# Reading a minibinder's interface with a DUF86 protein

The target is a bacterial DUF86 domain-containing protein. Its binding site lies mostly on helices and mixes charged and polar side chains with nonpolar patches.

Target sequence: MKHPERVEDYLEHMVEAIDRAVSYLGPLNDVGALYQNPQVQDAVVRNIEVIGEAANHIQRMDPTFLEQHPELPWVELRGMRNKITHEYFDVDWQIVWGTVRTDLPILREQIRTLLIEQRHTHDQP

Starting minibinder, 69 residues: LEGMTIAEARALYGALGVEYDAVVEAAKRGLDPDDYYELSLSIVEQQDDLLTHILREQERERRRARRGQ

Predicted structure:
Amino acid sequence: MKHPERVEDYLEHMVEAIDRAVSYLGPLNDVGALYQNPQVQDAVVRNIEVIGEAANHIQRMDPTFLEQHPELPWVELRGMRNKITHEYFDVDWQIVWGTVRTDLPILREQIRTLLIEQRHTHDQP
Amino acid sequence: LEGMTIAEARALYGALGVEYDAVVEAAKRGLDPDDYYELSLSIVEQQDDLLTHILREQERERRRARRGQ
Repeated sequence: MKHPERVEDYLEHMVEAIDRAVSYLGPLNDVGALYQNPQVQDAVVRNIEVIGEAANHIQRMDPTFLEQHPELPWVELRGMRNKITHEYFDVDWQIVWGTVRTDLPILREQIRTLLIEQRHTHDQP
Repeated sequence: LEGMTIAEARALYGALGVEYDAVVEAAKRGLDPDDYYELSLSIVEQQDDLLTHILREQERERRRARRGQ
């Protein structure tokens, strides 16, 4: 018997990874500060990798979930990892900066709304 | 993690970074994608908890210094 592997768990991992990446960039004044901080560079990229891997696992685990929730940008979620790691030595920190500061907060709200809706349907007696 | 000093947290953070690199190298050699996900996420979560702890302890030390201790 397989342990429960819920889509909600992967969505929560995505929210947590977003929150970490956003929090690391929050104190930085500009992308120049990111260039000067290799530890933050590594931490942000690692959390972005988690987002993409979680989206890939959801697709493999439950493809009908993707069809049920077209409001989430599934193609962009899976492609986010590829954008970051495409041509390994050619990471564009300007793209990382914009992604984390602009795109991820929007995504976070979308995922949190979905998780709240899932909690309501699961908590019904 | 209770009572962990900033120096201890930084040392463990560095050790986890070495483990993360080993997991990435294993993935290049064909580590199962599910195992890669679980191992890498576990390390990322531990590193992030340590970094959060470090930042909180640094803030607490700044507050104590302002109290004129």

All structures and outcomes here are computed rather than measured, so real binding may differ. Each variant carries one binder mutation and is compared with the parent sequence, meaning the best design so far. A mutation is carried forward only if it improves on that parent.

## 1. Tyr37→Leu

Q: Does Tyr37→Leu leave predicted binding better or worse than in the parent sequence?

A: Worse. Tyr37, on the binder's second helix, nestles among target Tyr10, His13, Glu53, Ala54 and His57 and hydrogen-bonds to His13. With leucine, the binder cannot be placed reliably. A smaller, nonpolar side chain probably cannot replace the ring and its hydroxyl.

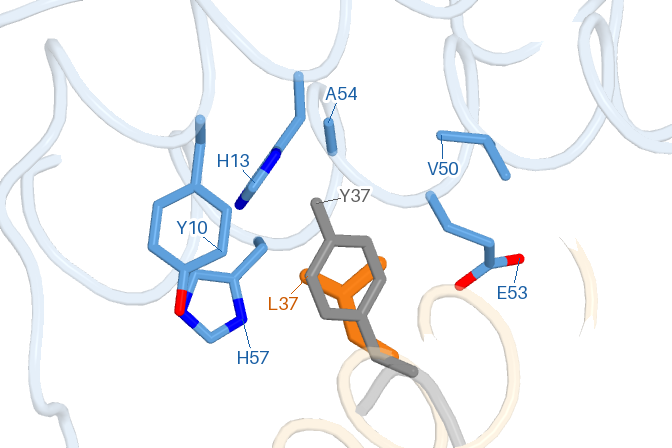
Tyr37→Leu, with the old side chain in gray, the new one in orange, and target residues including Tyr10, His13 and His57 in blue. Dashes in these pictures mark polar contacts in a single prediction; the text goes by what most predictions agree on, which may be fewer bonds.

## 2. Tyr13→Arg

Q: Is the Tyr13→Arg variant predicted to hold the target more tightly?

A: Seemingly not; its grip stays similar. Tyr13, on the binder's first helix, rests against target Gln39, whereas arginine hydrogen-bonds to target Asn82. The whole binder sits differently, so this says little about arginine in the original arrangement. Tyr13 stays.

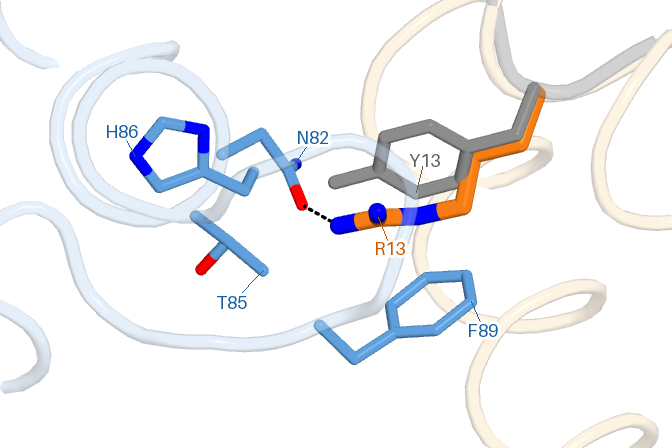
Tyr13→Arg near target Asn82, Thr85, His86 and Phe89, with the old binder overlaid on the new pose.

## 3. Asp48→Asn

Q: Briefly, what is the expected effect of Asp48→Asn on binding?

A: It is expected to enhance binding greatly, and it joins the parent sequence. On the second helix, Asp48 forms a salt bridge with target Arg20 and hydrogen bonds with target Tyr24 and Asn47. Asparagine gives up the salt bridge, keeps those hydrogen bonds, and adds others from its backbone to Arg20 and Tyr24.

Elsewhere, binder Tyr13 gains contacts with target Asp42 and Ala43, and binder Pro33 meets target Arg60, while binder Asp34 stops leaning on target His57. A plausible reading is that a neutral amide costs less to pull out of water than a charged carboxylate.

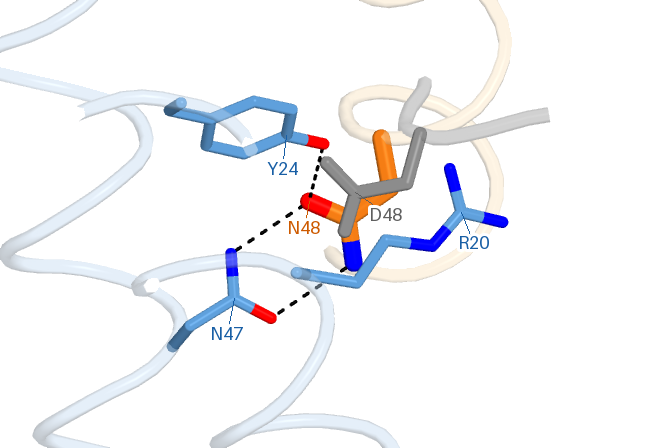
Asp48→Asn beside target Arg20, Tyr24 and Asn47.

## 4. Glu45→Arg

Q: In which direction, if any, does Glu45→Arg move predicted binding?

A: Upward: binding improves, and Arg45 is carried forward. Glu45, on the second helix, has no lasting partner in the parent sequence, and in the starting design it lies near the similarly negative target Glu16. Arginine lies against Glu16 and forms a salt bridge, so matching the charges likely helps. Binder Leu51 also gains contact with target Val40, while binder Pro33 leaves target Arg60.

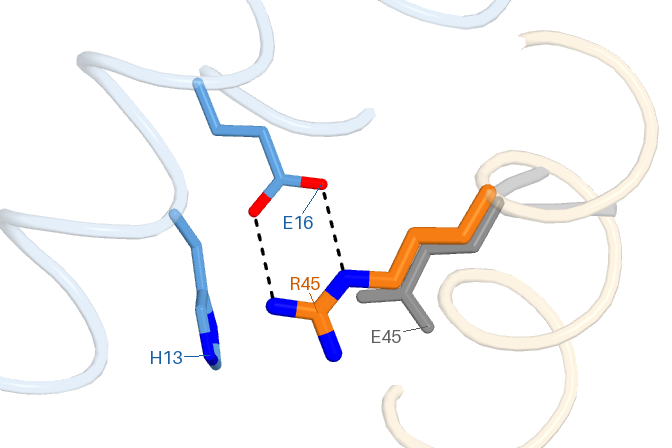
Glu45→Arg beside target His13 and Glu16.

## 5. Tyr37→Phe

Q: With Tyr37→Phe, would the modelled binder hold the target more firmly?

A: No, less firmly. The ring still meets target Tyr10, His13, Glu53 and Ala54, but loses the His57 contact and the hydrogen bond to His13. Binder Arg45 now bonds to His13 and no longer lies against target Glu16. Together with the leucine variant, this suggests that tyrosine's hydroxyl matters here.

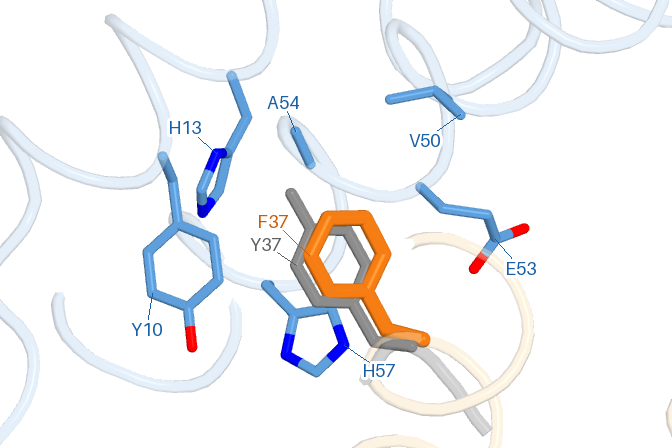
Tyr37→Phe among target Tyr10, His13, Glu53, Ala54 and His57.

## 6. Val44→Leu

Q: Is predicted binding better or worse after Val44→Leu?

A: Worse. Val44, midway along the second helix, fits against target Arg46 and Val50. Leucine keeps Arg46 but exchanges Val50 for target Asn47. Binder Tyr20, Pro33 and Tyr36 also lose contacts with target Glu49, His57 and Glu53, respectively, suggesting that the longer side chain disturbs how the helices sit.

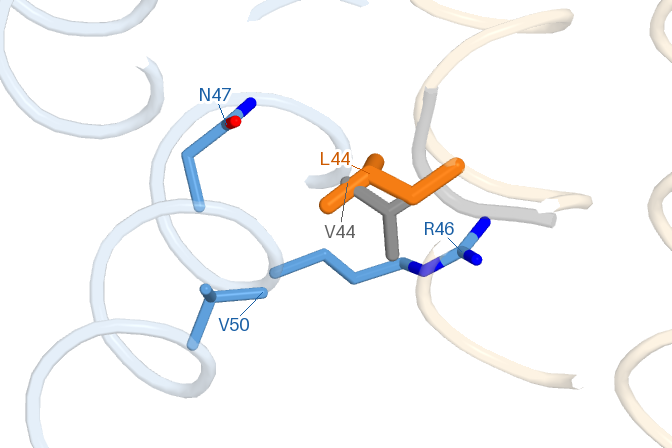
Val44→Leu against target Arg46, Asn47 and Val50.

## 7. Gln47→Tyr

Q: Does Gln47→Tyr tighten the binder's computed grip?

A: Seemingly not; it loosens greatly. Gln47, on the second helix, hydrogen-bonds to target Arg46. Tyrosine does so too and also presses against it, while binder Tyr13 moves its hydrogen bond from target Asp42 to the backbone of target Gln39. These modest changes do not explain so large a loss.

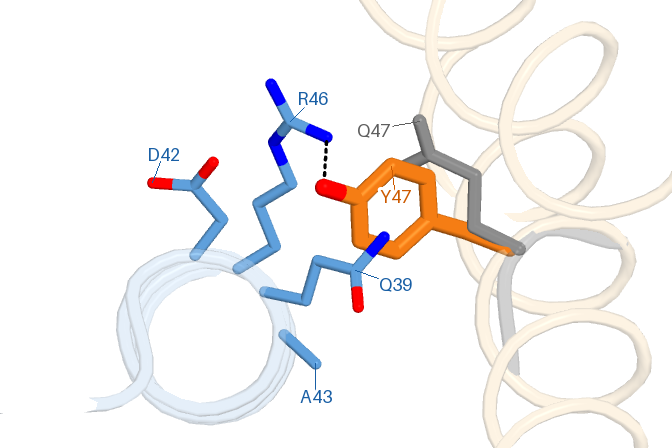
Gln47→Tyr near target Gln39, Asp42, Ala43 and Arg46.

## 8. Lys28→Asp

Q: In short, what should we expect Lys28→Asp to do to binding?

A: It is expected to diminish binding. Neither side chain at this first-helix position consistently touches the target. However, binder Pro33 and Tyr37 lose contacts with target His57, and binder Leu51 parts from target Val40, though Pro33 gains target Arg60. The charge reversal may act indirectly, by a route the contacts do not reveal.

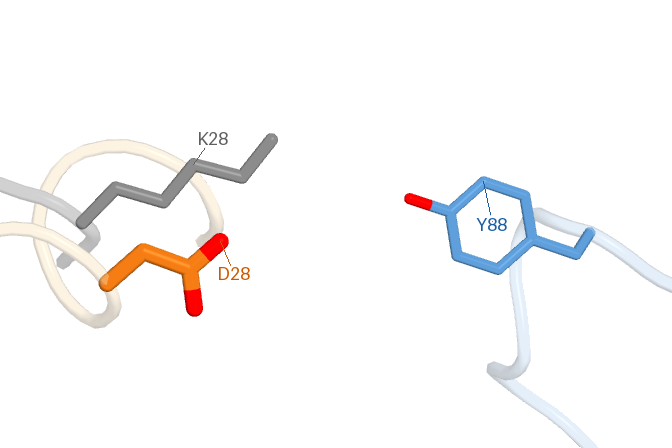
Lys28→Asp with target Tyr88.

## 9. Ile54→Phe

Q: Which way, if either, does computed binding go with Ile54→Phe?

A: Downward: binding deteriorates. Both side chains, late in the second helix, only graze target Gln39. Binder Tyr13 loses its hydrogen bond to target Asp42, and binder Leu51 loses touch with target Val40. The ring may unsettle its neighbours while adding no useful contact.

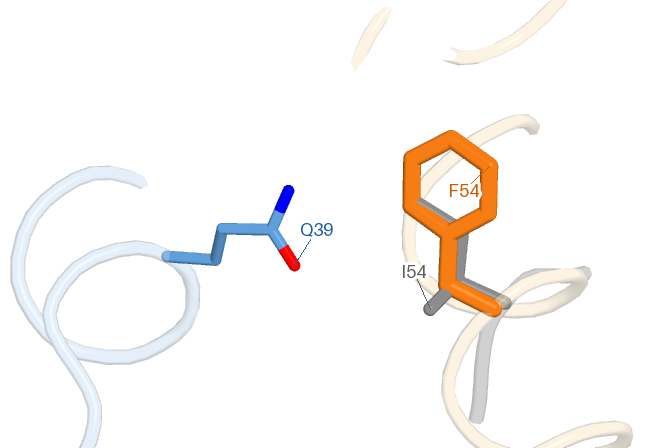
Ile54→Phe near target Gln39.

## 10. Tyr13→Phe

Q: If the binder carried Tyr13→Phe, would its predicted hold be firmer?

A: Yes, firmer, and Phe13 enters the parent sequence. Both rings lie against target Gln39 and Asp42, but phenylalanine cannot make tyrosine's hydrogen bond to Asp42. Binder Val44 also gains contact with target Asn47. Unlike the hydroxyl at binder position 37, this one may not repay the cost of shedding its water.

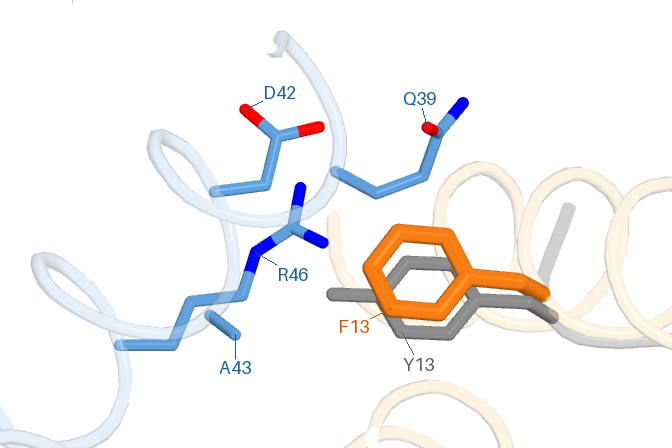
Tyr13→Phe beside target Gln39, Asp42, Ala43 and Arg46.

## 11. Glu38→Ala

Q: Does Glu38→Ala make modelled binding better or worse?

A: Neither; it looks about equal. Glu38, on the second helix, touches target Met1 and His3 and hydrogen-bonds to the His3 backbone. Alanine maintains none of this, which suggests that these contacts with the target's N-terminal loop add little.

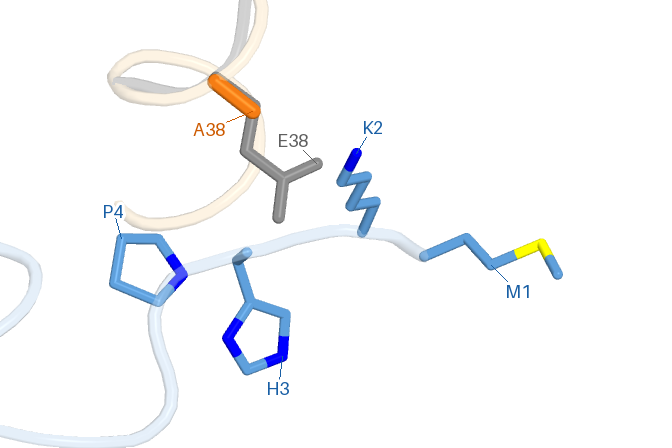
Glu38→Ala near target Met1, Lys2, His3 and Pro4.

## 12. Pro33→His

Q: Is the Pro33→His variant expected to cling more tightly?

A: Apparently not; its grip is much the same. At the start of the binder's second helix, either residue hydrogen-bonds through its backbone to target His57. Histidine also reaches target Arg60, without evident benefit, so Pro33 stays.

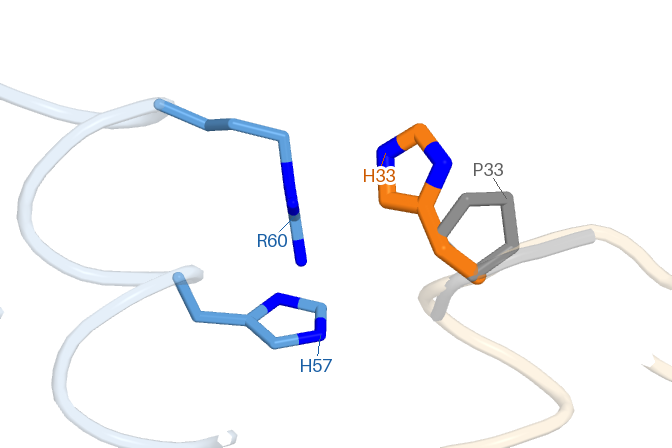
Pro33→His beside target His57 and Arg60.

## 13. Leu12→Ala

Q: How is Leu12→Ala expected to affect binding?

A: It is expected to have essentially no effect. Neither leucine nor alanine at this first-helix position makes a persistent target contact, so trimming the side chain probably takes nothing from the interface.

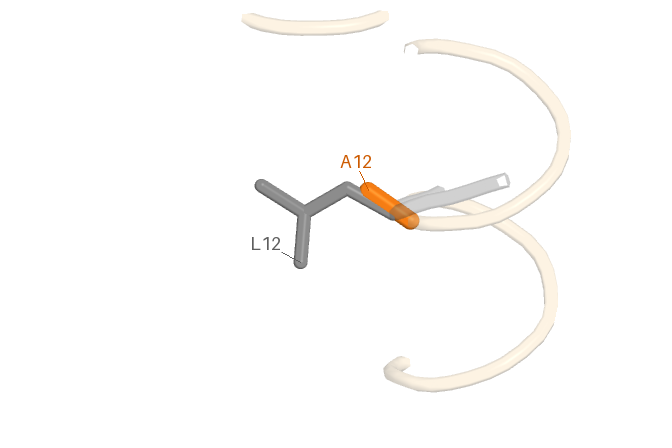
Leu12→Ala, with no target residue close enough to be drawn.

## 14. Asn48→Met

Q: For Asn48→Met, what is the direction of any predicted change in binding?

A: Sharply downward. Binder Asn48 sits against target Arg20 and Tyr24, in a hydrogen-bond network that includes both and target Asn47. With methionine, no dependable bound arrangement emerges. Being neutral is apparently not enough here: the position seems to need a compact side chain that also hydrogen-bonds well.

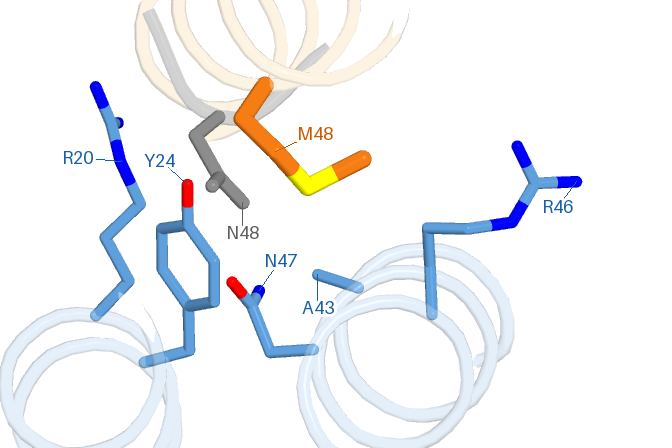
Asn48→Met among target Arg20, Tyr24, Ala43, Arg46 and Asn47.

## 15. Glu38→Arg

Q: Would Glu38→Arg give the binder a firmer computed hold?

A: No, about as firm as before. Arginine keeps glutamate's contact with target Met1 but not those with target His3. Binder Asp34 and Tyr37 also lose touch with target His3 and Pro4, respectively. Even a charge reversal seems tolerated beside this loop.

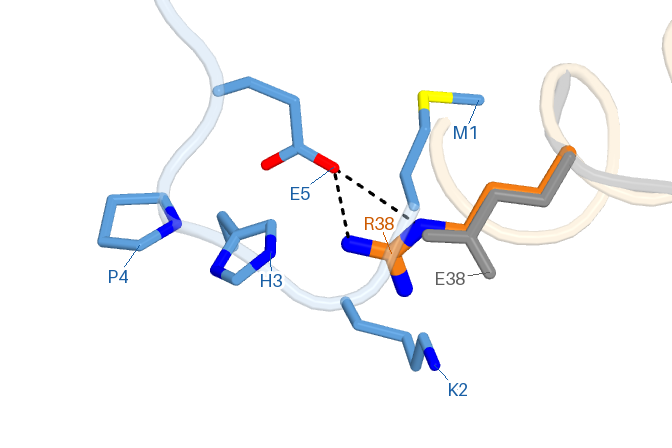
Glu38→Arg near target Met1, Lys2, His3, Pro4 and Glu5.

## 16. Asp49→Ser

Q: Compared with the parent sequence, is Asp49→Ser predicted to bind better or worse?

A: Worse. Asp49, on the second helix, forms a salt bridge with target Arg20, which the shorter, uncharged serine hardly reaches. Losing that charge pair is the likely cause.

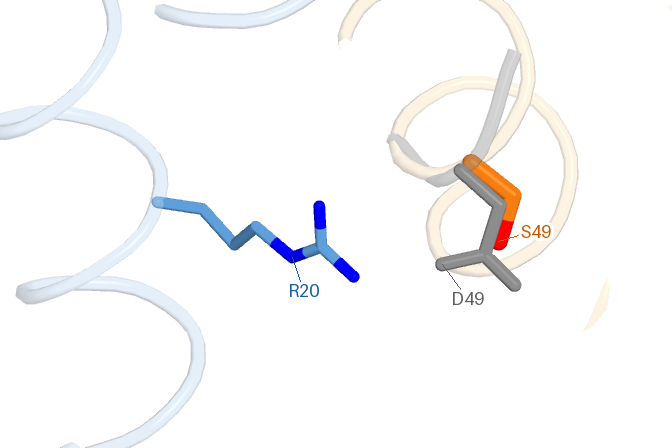
Asp49→Ser beside target Arg20.

## 17. Glu38→Asp

Q: Does the modelled Glu38→Asp variant grip the target more tightly?

A: Seemingly not; little changes. Aspartate keeps the negative charge on a shorter side chain. It still touches target His3 but loses the bond to that residue's backbone and the contact with target Met1, both apparently dispensable.

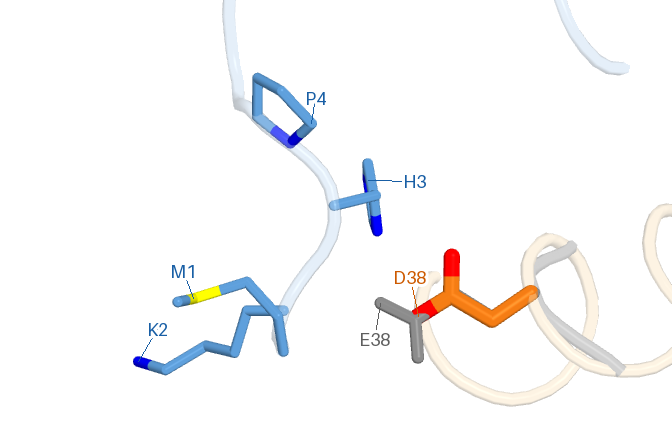
Glu38→Asp near target Met1, Lys2, His3 and Pro4.

## 18. Glu38→Thr

Q: Put simply, what effect on binding is expected from Glu38→Thr?

A: No appreciable effect is expected. Threonine retains contact with target Met1 and gives up target His3. Alanine, arginine, aspartate and threonine all fare like glutamate, so this position seems to care little about size or charge.

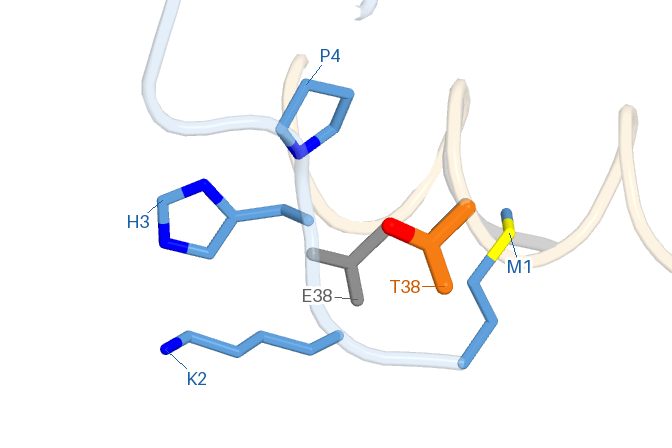
Glu38→Thr near target Met1, Lys2, His3 and Pro4.

## What this target wants from a binder

The best design overall carries Tyr13→Phe, Glu45→Arg and Asp48→Asn. It is predicted to bind far better than the start, and its interface is modelled with confidence.

Final sequence: LEGMTIAEARALFGALGVEYDAVVEAAKRGLDPDDYYELSLSIVRQQNDLLTHILREQERERRRARRGQ

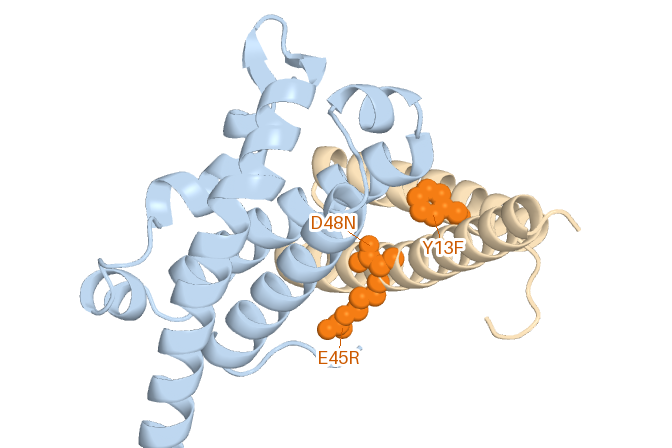
The final complex, with the target in pale blue, the binder in pale orange, and binder Phe13, Arg45 and Asn48 as orange spheres.

The binder's second helix carries most of the interface. The predictions favor a small, neutral amide at position 48, facing target Arg20, Tyr24 and Asn47. Around it they favor complementary charges: binder Arg45 for target Glu16, and binder Asp49 for target Arg20. They also prefer the compact Val44 against target Arg46 and Val50, and Gln47 as a hydrogen-bonding partner for Arg46.

The favored aromatic residue depends on its surroundings. Binder position 37 does best with tyrosine, which hydrogen-bonds to target His13, while position 13 does best with phenylalanine against target Gln39 and Asp42. Binder positions 12, 33 and 38 tolerate the substitutions tried.

The predictions argue against methionine at binder position 48, bulkier residues at 44, 47 and 54, replacing Tyr37, removing the charge of Asp49, and reversing that of Lys28. Across this site, they favor side chains matched to their partners in size and polarity, and an extra contact alone does not guarantee a gain.